The binder, a nanobody, covered a surface of a STAS/SEC14 domain-containing protein where helices and loops flank several largely hydrophobic strands. The helices added charged and polar side chains to this nonpolar patch.

Target sequence: MQLFFETDYIIISYDKANQVLVGKWKIAPTSAEFREGMNSLIAAMEHFKTGKILTDTTYLGTIHPNDQRWSATEWKQRATKVGYSKIAIIIPADVFTQMAVEDTINQLESPLLFAYFNNTEDAIDWIK

Starting nanobody sequence: QVQLQESGGGLVQPGGSLRLSCSASGSLSELFLAGWYRQALGKQRELVANILDDGSTDYIDSVKGRFTISRDNAKNMVYLQMNSLKPEDTAVYFCNAEKLRREYLFLPISYWGQGTQVTVSS

All structures and binding effects described here were computed, and none was measured. Residues are numbered sequentially along each chain, not by an antibody scheme. Each variant was built on the best design so far, called the working design, and compared with it.

## Variant 1: Leu100 to Phe

Mutating Leu100 to Phe in the binder's CDR3 weakened the modelled interaction. The leucine had rested against target Pro65, Gln68 and Arg69. The variant could not be placed reliably on the target, so a poor fit of the larger ring was only a possible explanation. The starting sequence remained the working design.

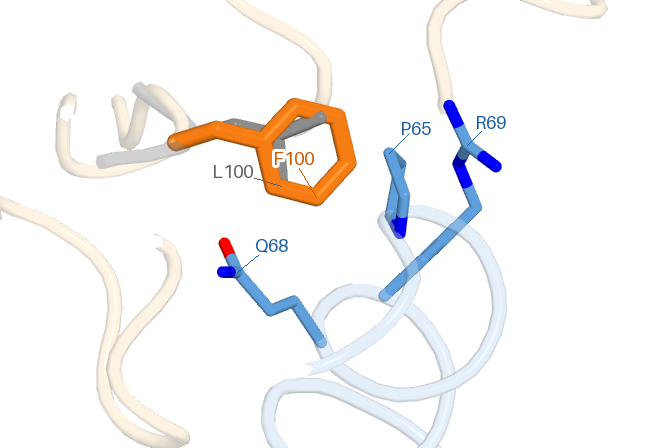
Leu100 to Phe, with the old side chain in gray, the new one in orange and target Pro65, Gln68 and Arg69 in blue. Throughout, dashed lines are the polar contacts of just the one model drawn; the text follows the consensus of the predictions, so the two can differ.

## Variant 2: Leu105 to Ala

Leu105 to Ala, in CDR3, left predicted binding about the same. Leucine had packed against target Ile91, Met99 and Tyr116, whereas alanine only grazed Gly61, Ile63 and Gln68. Binder Tyr111 also lost its hydrogen bond to target Glu102. Despite its hydrophobic partners, the leucine side chain appeared to add little. The mutation was not kept.

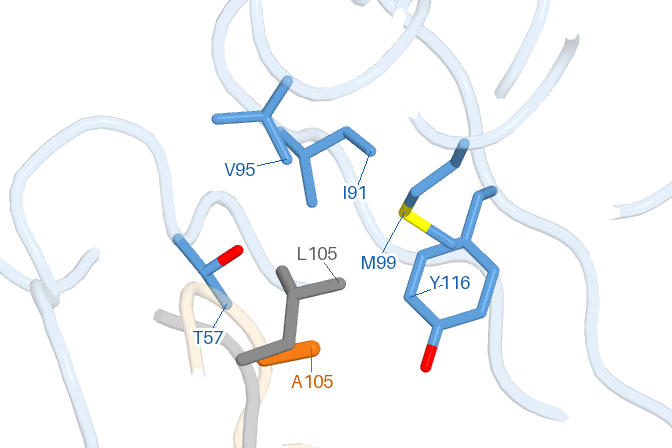
Leu105 to Ala near target Ile91, Met99 and Tyr116.

## Variant 3: Leu100 to Asp and Arg101 to Leu

Together, the CDR3 mutations Leu100 to Asp and Arg101 to Leu were predicted to diminish binding. Arg101 had formed a salt bridge with target Asp103, a backbone hydrogen bond to Gln68, and both packing and a hydrogen bond with Tyr116. No dependable bound structure emerged for the variant. Removing that positive charge or putting a carboxylate in place of Leu100 could each have been costly, but the effects could not be separated. Both were dropped.

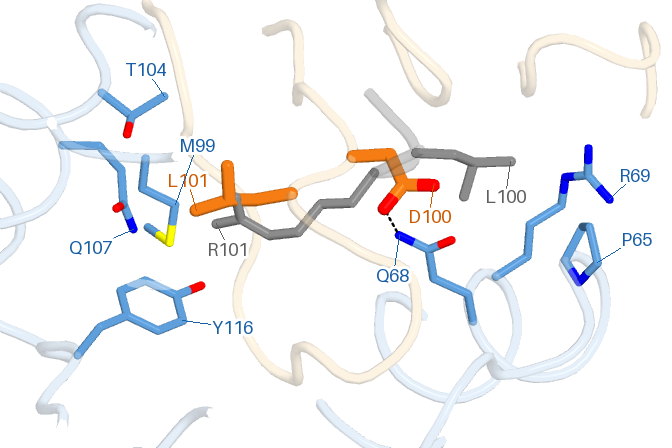
Leu100 to Asp and Arg101 to Leu, with target Pro65, Gln68, Arg69, Met99 and Tyr116.

## Variant 4: Asp58 to Tyr and Tyr104 to Trp

With Asp58 to Tyr in CDR2 and Tyr104 to Trp in CDR3, the modelled interaction got stronger. Position 58 exchanged a hydrogen bond to target Gln77 for packing against it. Tyr104 had leaned on target Gly61, while tryptophan reached Thr62 and Val95 and formed a backbone-to-backbone hydrogen bond with Ile63. Elsewhere, binder Phe106 gained contact with target Ile89, and binder Arg101 lost its hydrogen bond to target Tyr116.

Broader ring surfaces may have helped at either site, though this comparison could not divide the credit. Both mutations entered the working design.

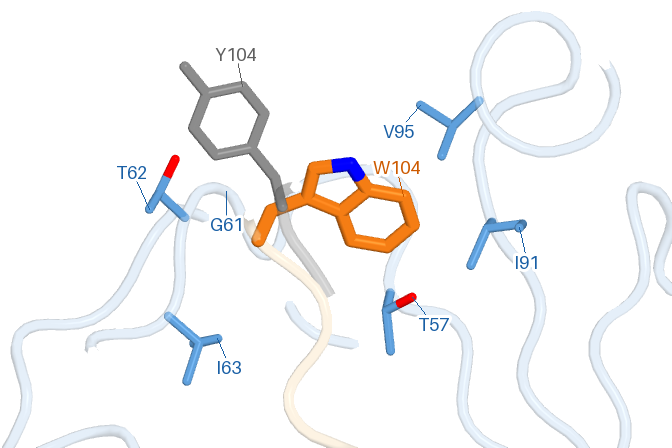
Tyr104 to Trp beside target Gly61, Thr62, Ile63 and Val95.

## Variant 5: Leu105 to Val

Changing Leu105 to Val made no appreciable difference to predicted binding. In the working design, this CDR3 leucine touched target Met99 and Tyr116 and made a backbone hydrogen bond to Gln68. Valine retained only the Tyr116 contact. As with alanine, a smaller side chain seemed tolerated without offering an advantage, and leucine stayed.

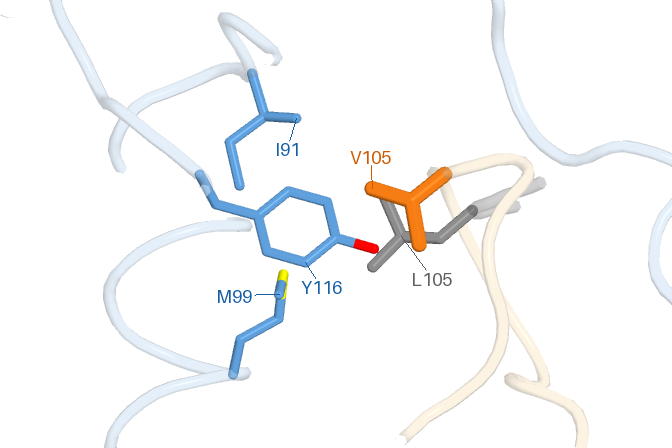
Leu105 to Val with target Ile91, Met99 and Tyr116.

## Variant 6: Ser110 to Arg

The binder's CDR3 mutation Ser110 to Arg gave a weaker modelled interaction. Serine had made a backbone hydrogen bond to target Asn106 and lain against Phe114. Arginine kept the Phe114 contact but bonded to the backbone of target Leu112 instead, and binder Trp112, in the framework, came away from target Pro111. Accommodating the long, charged side chain may have disturbed the end of the loop. Serine was retained.

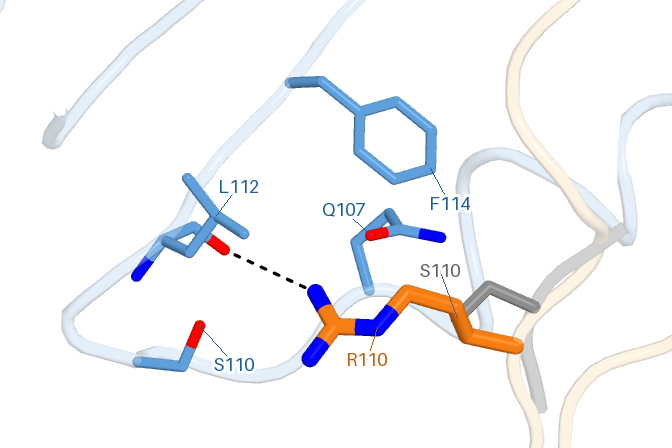
Binder Ser110 to Arg near target Gln107, Leu112 and Phe114.

## Variant 7: Leu52 to Phe

Leu52 to Phe, in CDR2, was predicted to diminish binding sharply. Leucine had sat against target Thr73, and the variant had no trustworthy placement on the target. That modest original contact did not explain so large a loss. The working design kept Leu52.

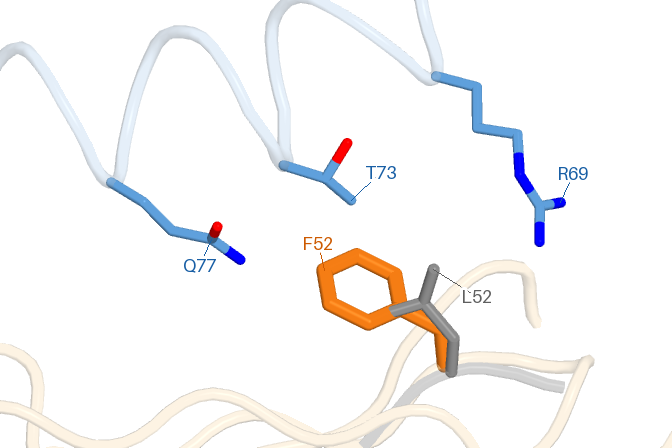
Leu52 to Phe, laid onto the earlier design's pose, with target Arg69, Thr73 and Gln77.

## Variant 8: Leu107 to Phe

The CDR3 mutation Leu107 to Phe was predicted to boost binding. Leucine had contacted target Ile89 and Phe114. Phenylalanine kept these, extended to Ser71, Trp75 and Ile87, and added a backbone hydrogen bond to Tyr116. Binder Pro108 also met target Gln68, while binder Trp112 shifted from target Pro111 to target Ser110.

The ring probably filled a hydrophobic space between helix and strands that leucine had only partly occupied. Phe107 was carried forward.

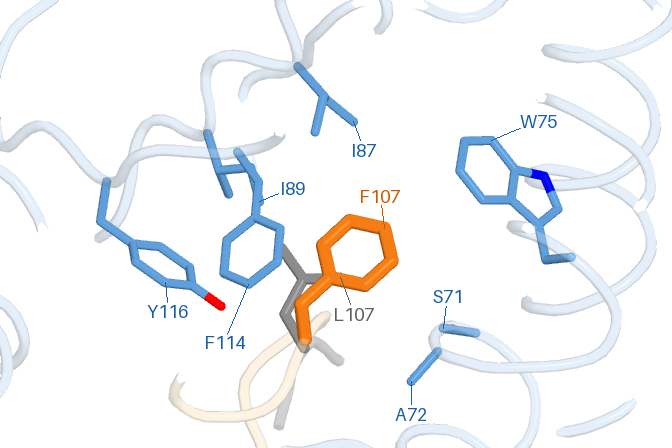
Leu107 to Phe among target Ser71, Trp75, Ile87, Ile89, Phe114 and Tyr116.

## Variant 9: Leu100 to Asn

The modelled interaction became much weaker on mutating Leu100 to Asn. This CDR3 leucine had packed against target Gln68 and Arg69, and the variant's binding geometry was uncertain. Asparagine is close to leucine in size but polar. Taken with the phenylalanine result, this suggested that both the shape and the nonpolar character of leucine mattered, and it was left in place.

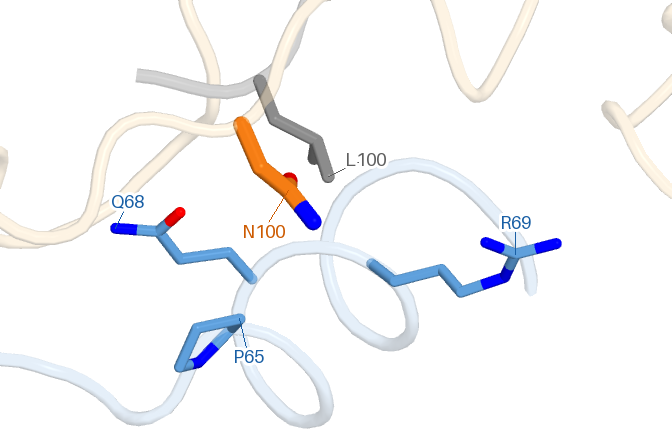
Leu100 to Asn beside target Pro65, Gln68 and Arg69.

## Variant 10: Leu52 to Tyr and Arg101 to Ser

Combining Leu52 to Tyr in CDR2 with Arg101 to Ser in CDR3 weakened the modelled interaction. Tyrosine preserved the contact with target Thr73 and added a hydrogen bond to Gln77, so a ring could apparently fit there. Serine kept the backbone bond to target Gln68 but gave up the Asp103 salt bridge and Tyr116 packing, and several contacts shifted elsewhere. Losing the arginine was a plausible cause, although it was not tested alone. Neither mutation was kept.

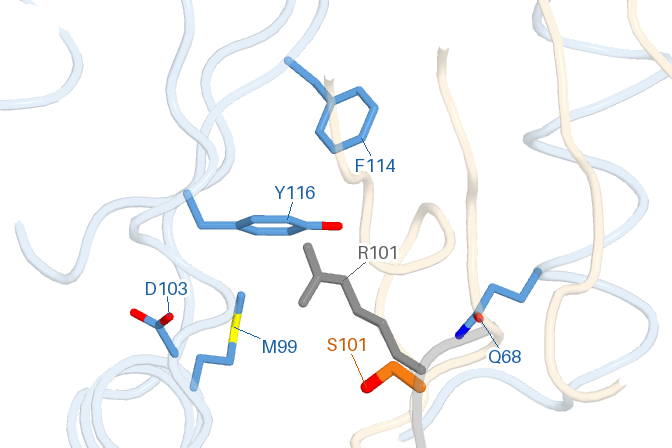
Arg101 to Ser with target Gln68, Asp103 and Tyr116.

## Variant 11: Tyr58 to Leu and Tyr111 to Leu

Tyr58 to Leu in CDR2, paired with Tyr111 to Leu in CDR3, was predicted to diminish binding greatly. Leu58 still lay against target Gln77. Tyr111 had both packed against and hydrogen-bonded to target Glu102, whereas its replacement merely brushed Gln107. Among other shifts, binder Arg101 left target Tyr116 for Met99 and Glu102, and binder Leu100 lost target Gln68. Removing either tyrosine could have contributed, and both stayed in the working design.

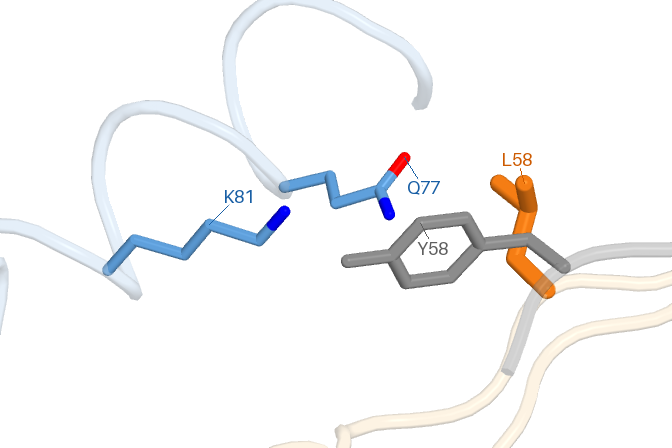
Tyr58 to Leu near target Gln77 and Lys81.

## Variant 12: Tyr58 to Phe

Predicted binding was essentially unchanged by Tyr58 to Phe. The CDR2 ring still rested on target Gln77, and binder Trp112 picked up a contact with target Leu113. The tyrosine hydroxyl therefore seemed dispensable, but with no clear gain, Tyr58 remained.

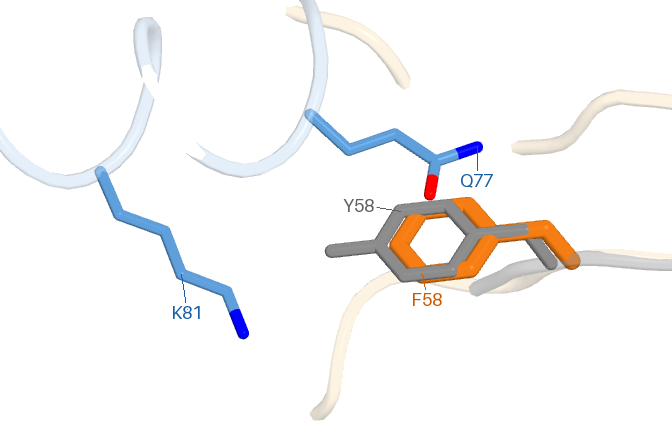
Tyr58 to Phe beside target Gln77 and Lys81.

## Variant 13: Phe32 to Ser and Tyr58 to Asn

A far weaker modelled interaction followed from Phe32 to Ser in CDR1 together with Tyr58 to Asn in CDR2. Phe32 had covered target Arg69 and Ala72, and Tyr58 had covered Gln77. The variant's placement was too uncertain to assign new contacts. Replacing both rings with small polar groups probably removed packing along this helical stretch, in unknown shares. The pair was discarded.

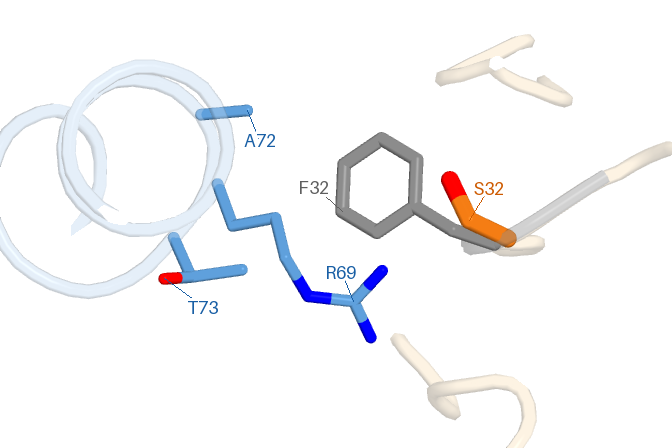
Phe32 to Ser, laid onto the earlier design's pose, with target Arg69, Ala72 and Thr73.

## Variant 14: Tyr58 to Asn

On its own, Tyr58 to Asn was predicted to diminish binding. Asparagine scarcely reached target Gln77, where the ring had packed. Other contacts also moved, with binder Arg101 losing target Tyr116 and gaining a salt bridge to Glu102.

Since phenylalanine had been tolerated, ring packing seemed to be the useful feature at position 58. The loss was smaller than in the previous variant, which implied that Phe32 contributed too. Tyr58 was retained.

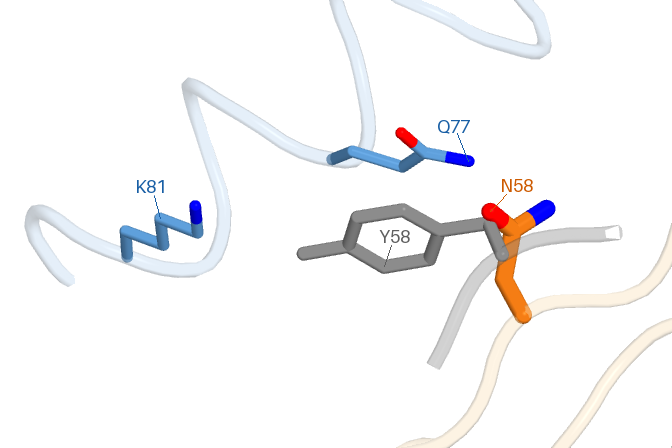
Tyr58 to Asn with target Gln77 and Lys81.

## Variant 15: Glu103 to Pro

Mutating Glu103 to Pro in the binder's CDR3 made the modelled interaction much stronger. Glutamate had only skimmed target Thr62, while proline settled against Val95, Gln98 and Met99. Binder Trp104 traded target Thr62 for Gln68, binder Phe107 gained a backbone hydrogen bond to that same glutamine, and binder Phe32 reached target Thr73.

A nonpolar ring probably suited the valine and methionine better than a carboxylate did. Proline also restricts the backbone and may have favored the loop's bound shape. The mutation was kept.

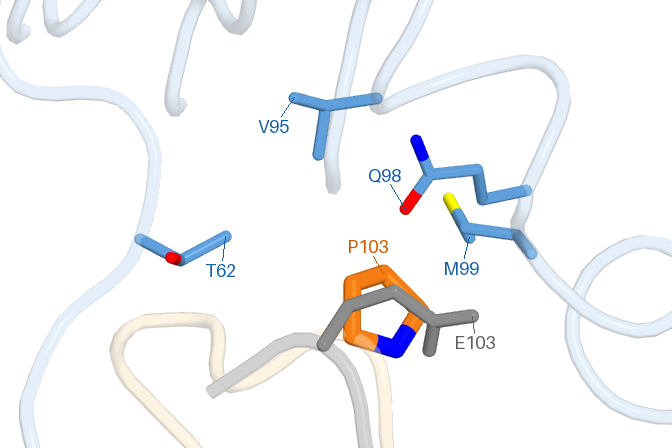
Glu103 to Pro near target Thr62, Val95, Gln98 and Met99.

## The final design

The best design carried Asp58 to Tyr, Glu103 to Pro, Tyr104 to Trp and Leu107 to Phe. Its modelled interaction was far stronger than that of the starting nanobody, and its interface was predicted with confidence.

Final sequence: QVQLQESGGGLVQPGGSLRLSCSASGSLSELFLAGWYRQALGKQRELVANILDDGSTYYIDSVKGRFTISRDNAKNMVYLQMNSLKPEDTAVYFCNAEKLRRPWLFFPISYWGQGTQVTVSS

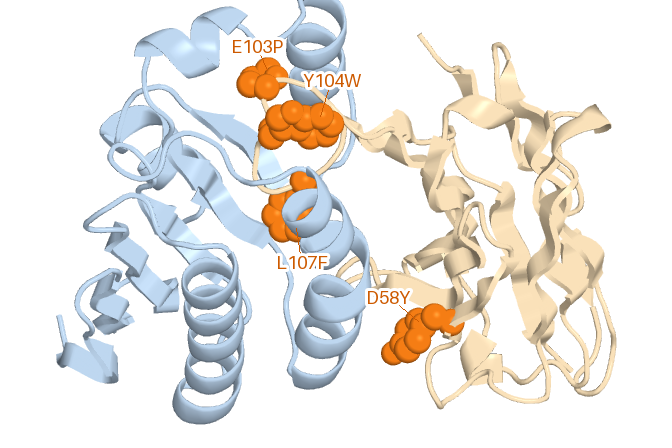
The whole final complex, with the target in pale blue, the binder in pale orange and the side chains that differ from the start as orange spheres.

## What the predictions favored

The predictions favored a hydrophobic CDR3 secured by backbone hydrogen bonds, notably to target Ile63, Gln68 and Tyr116. Binder Phe106, never mutated, lay among target Trp25, Phe34, Met38 and Ile89. Next to it, phenylalanine was preferred to leucine at position 107, and proline was much preferred to glutamate at 103. Trp104 belonged to a favorable pair but was not tested alone, while position 105 tolerated smaller nonpolar side chains.

Along the target's helical stretch from Gln68 to Gln77, the preferred binder residues were leucine at 100 and 52, tyrosine or phenylalanine at 58, and probably phenylalanine at 32. Salt bridges joined binder Asp53, Glu98 and Arg101 to target Arg69, Lys76 and Asp103, respectively, although their individual value was not established.

The binder changes to avoid, by these predictions, were a polar residue or phenylalanine at 100, phenylalanine at 52, asparagine at 58 and arginine at 110. Replacing Arg101 or Tyr111 also looked unfavorable, though that evidence came only from paired mutations.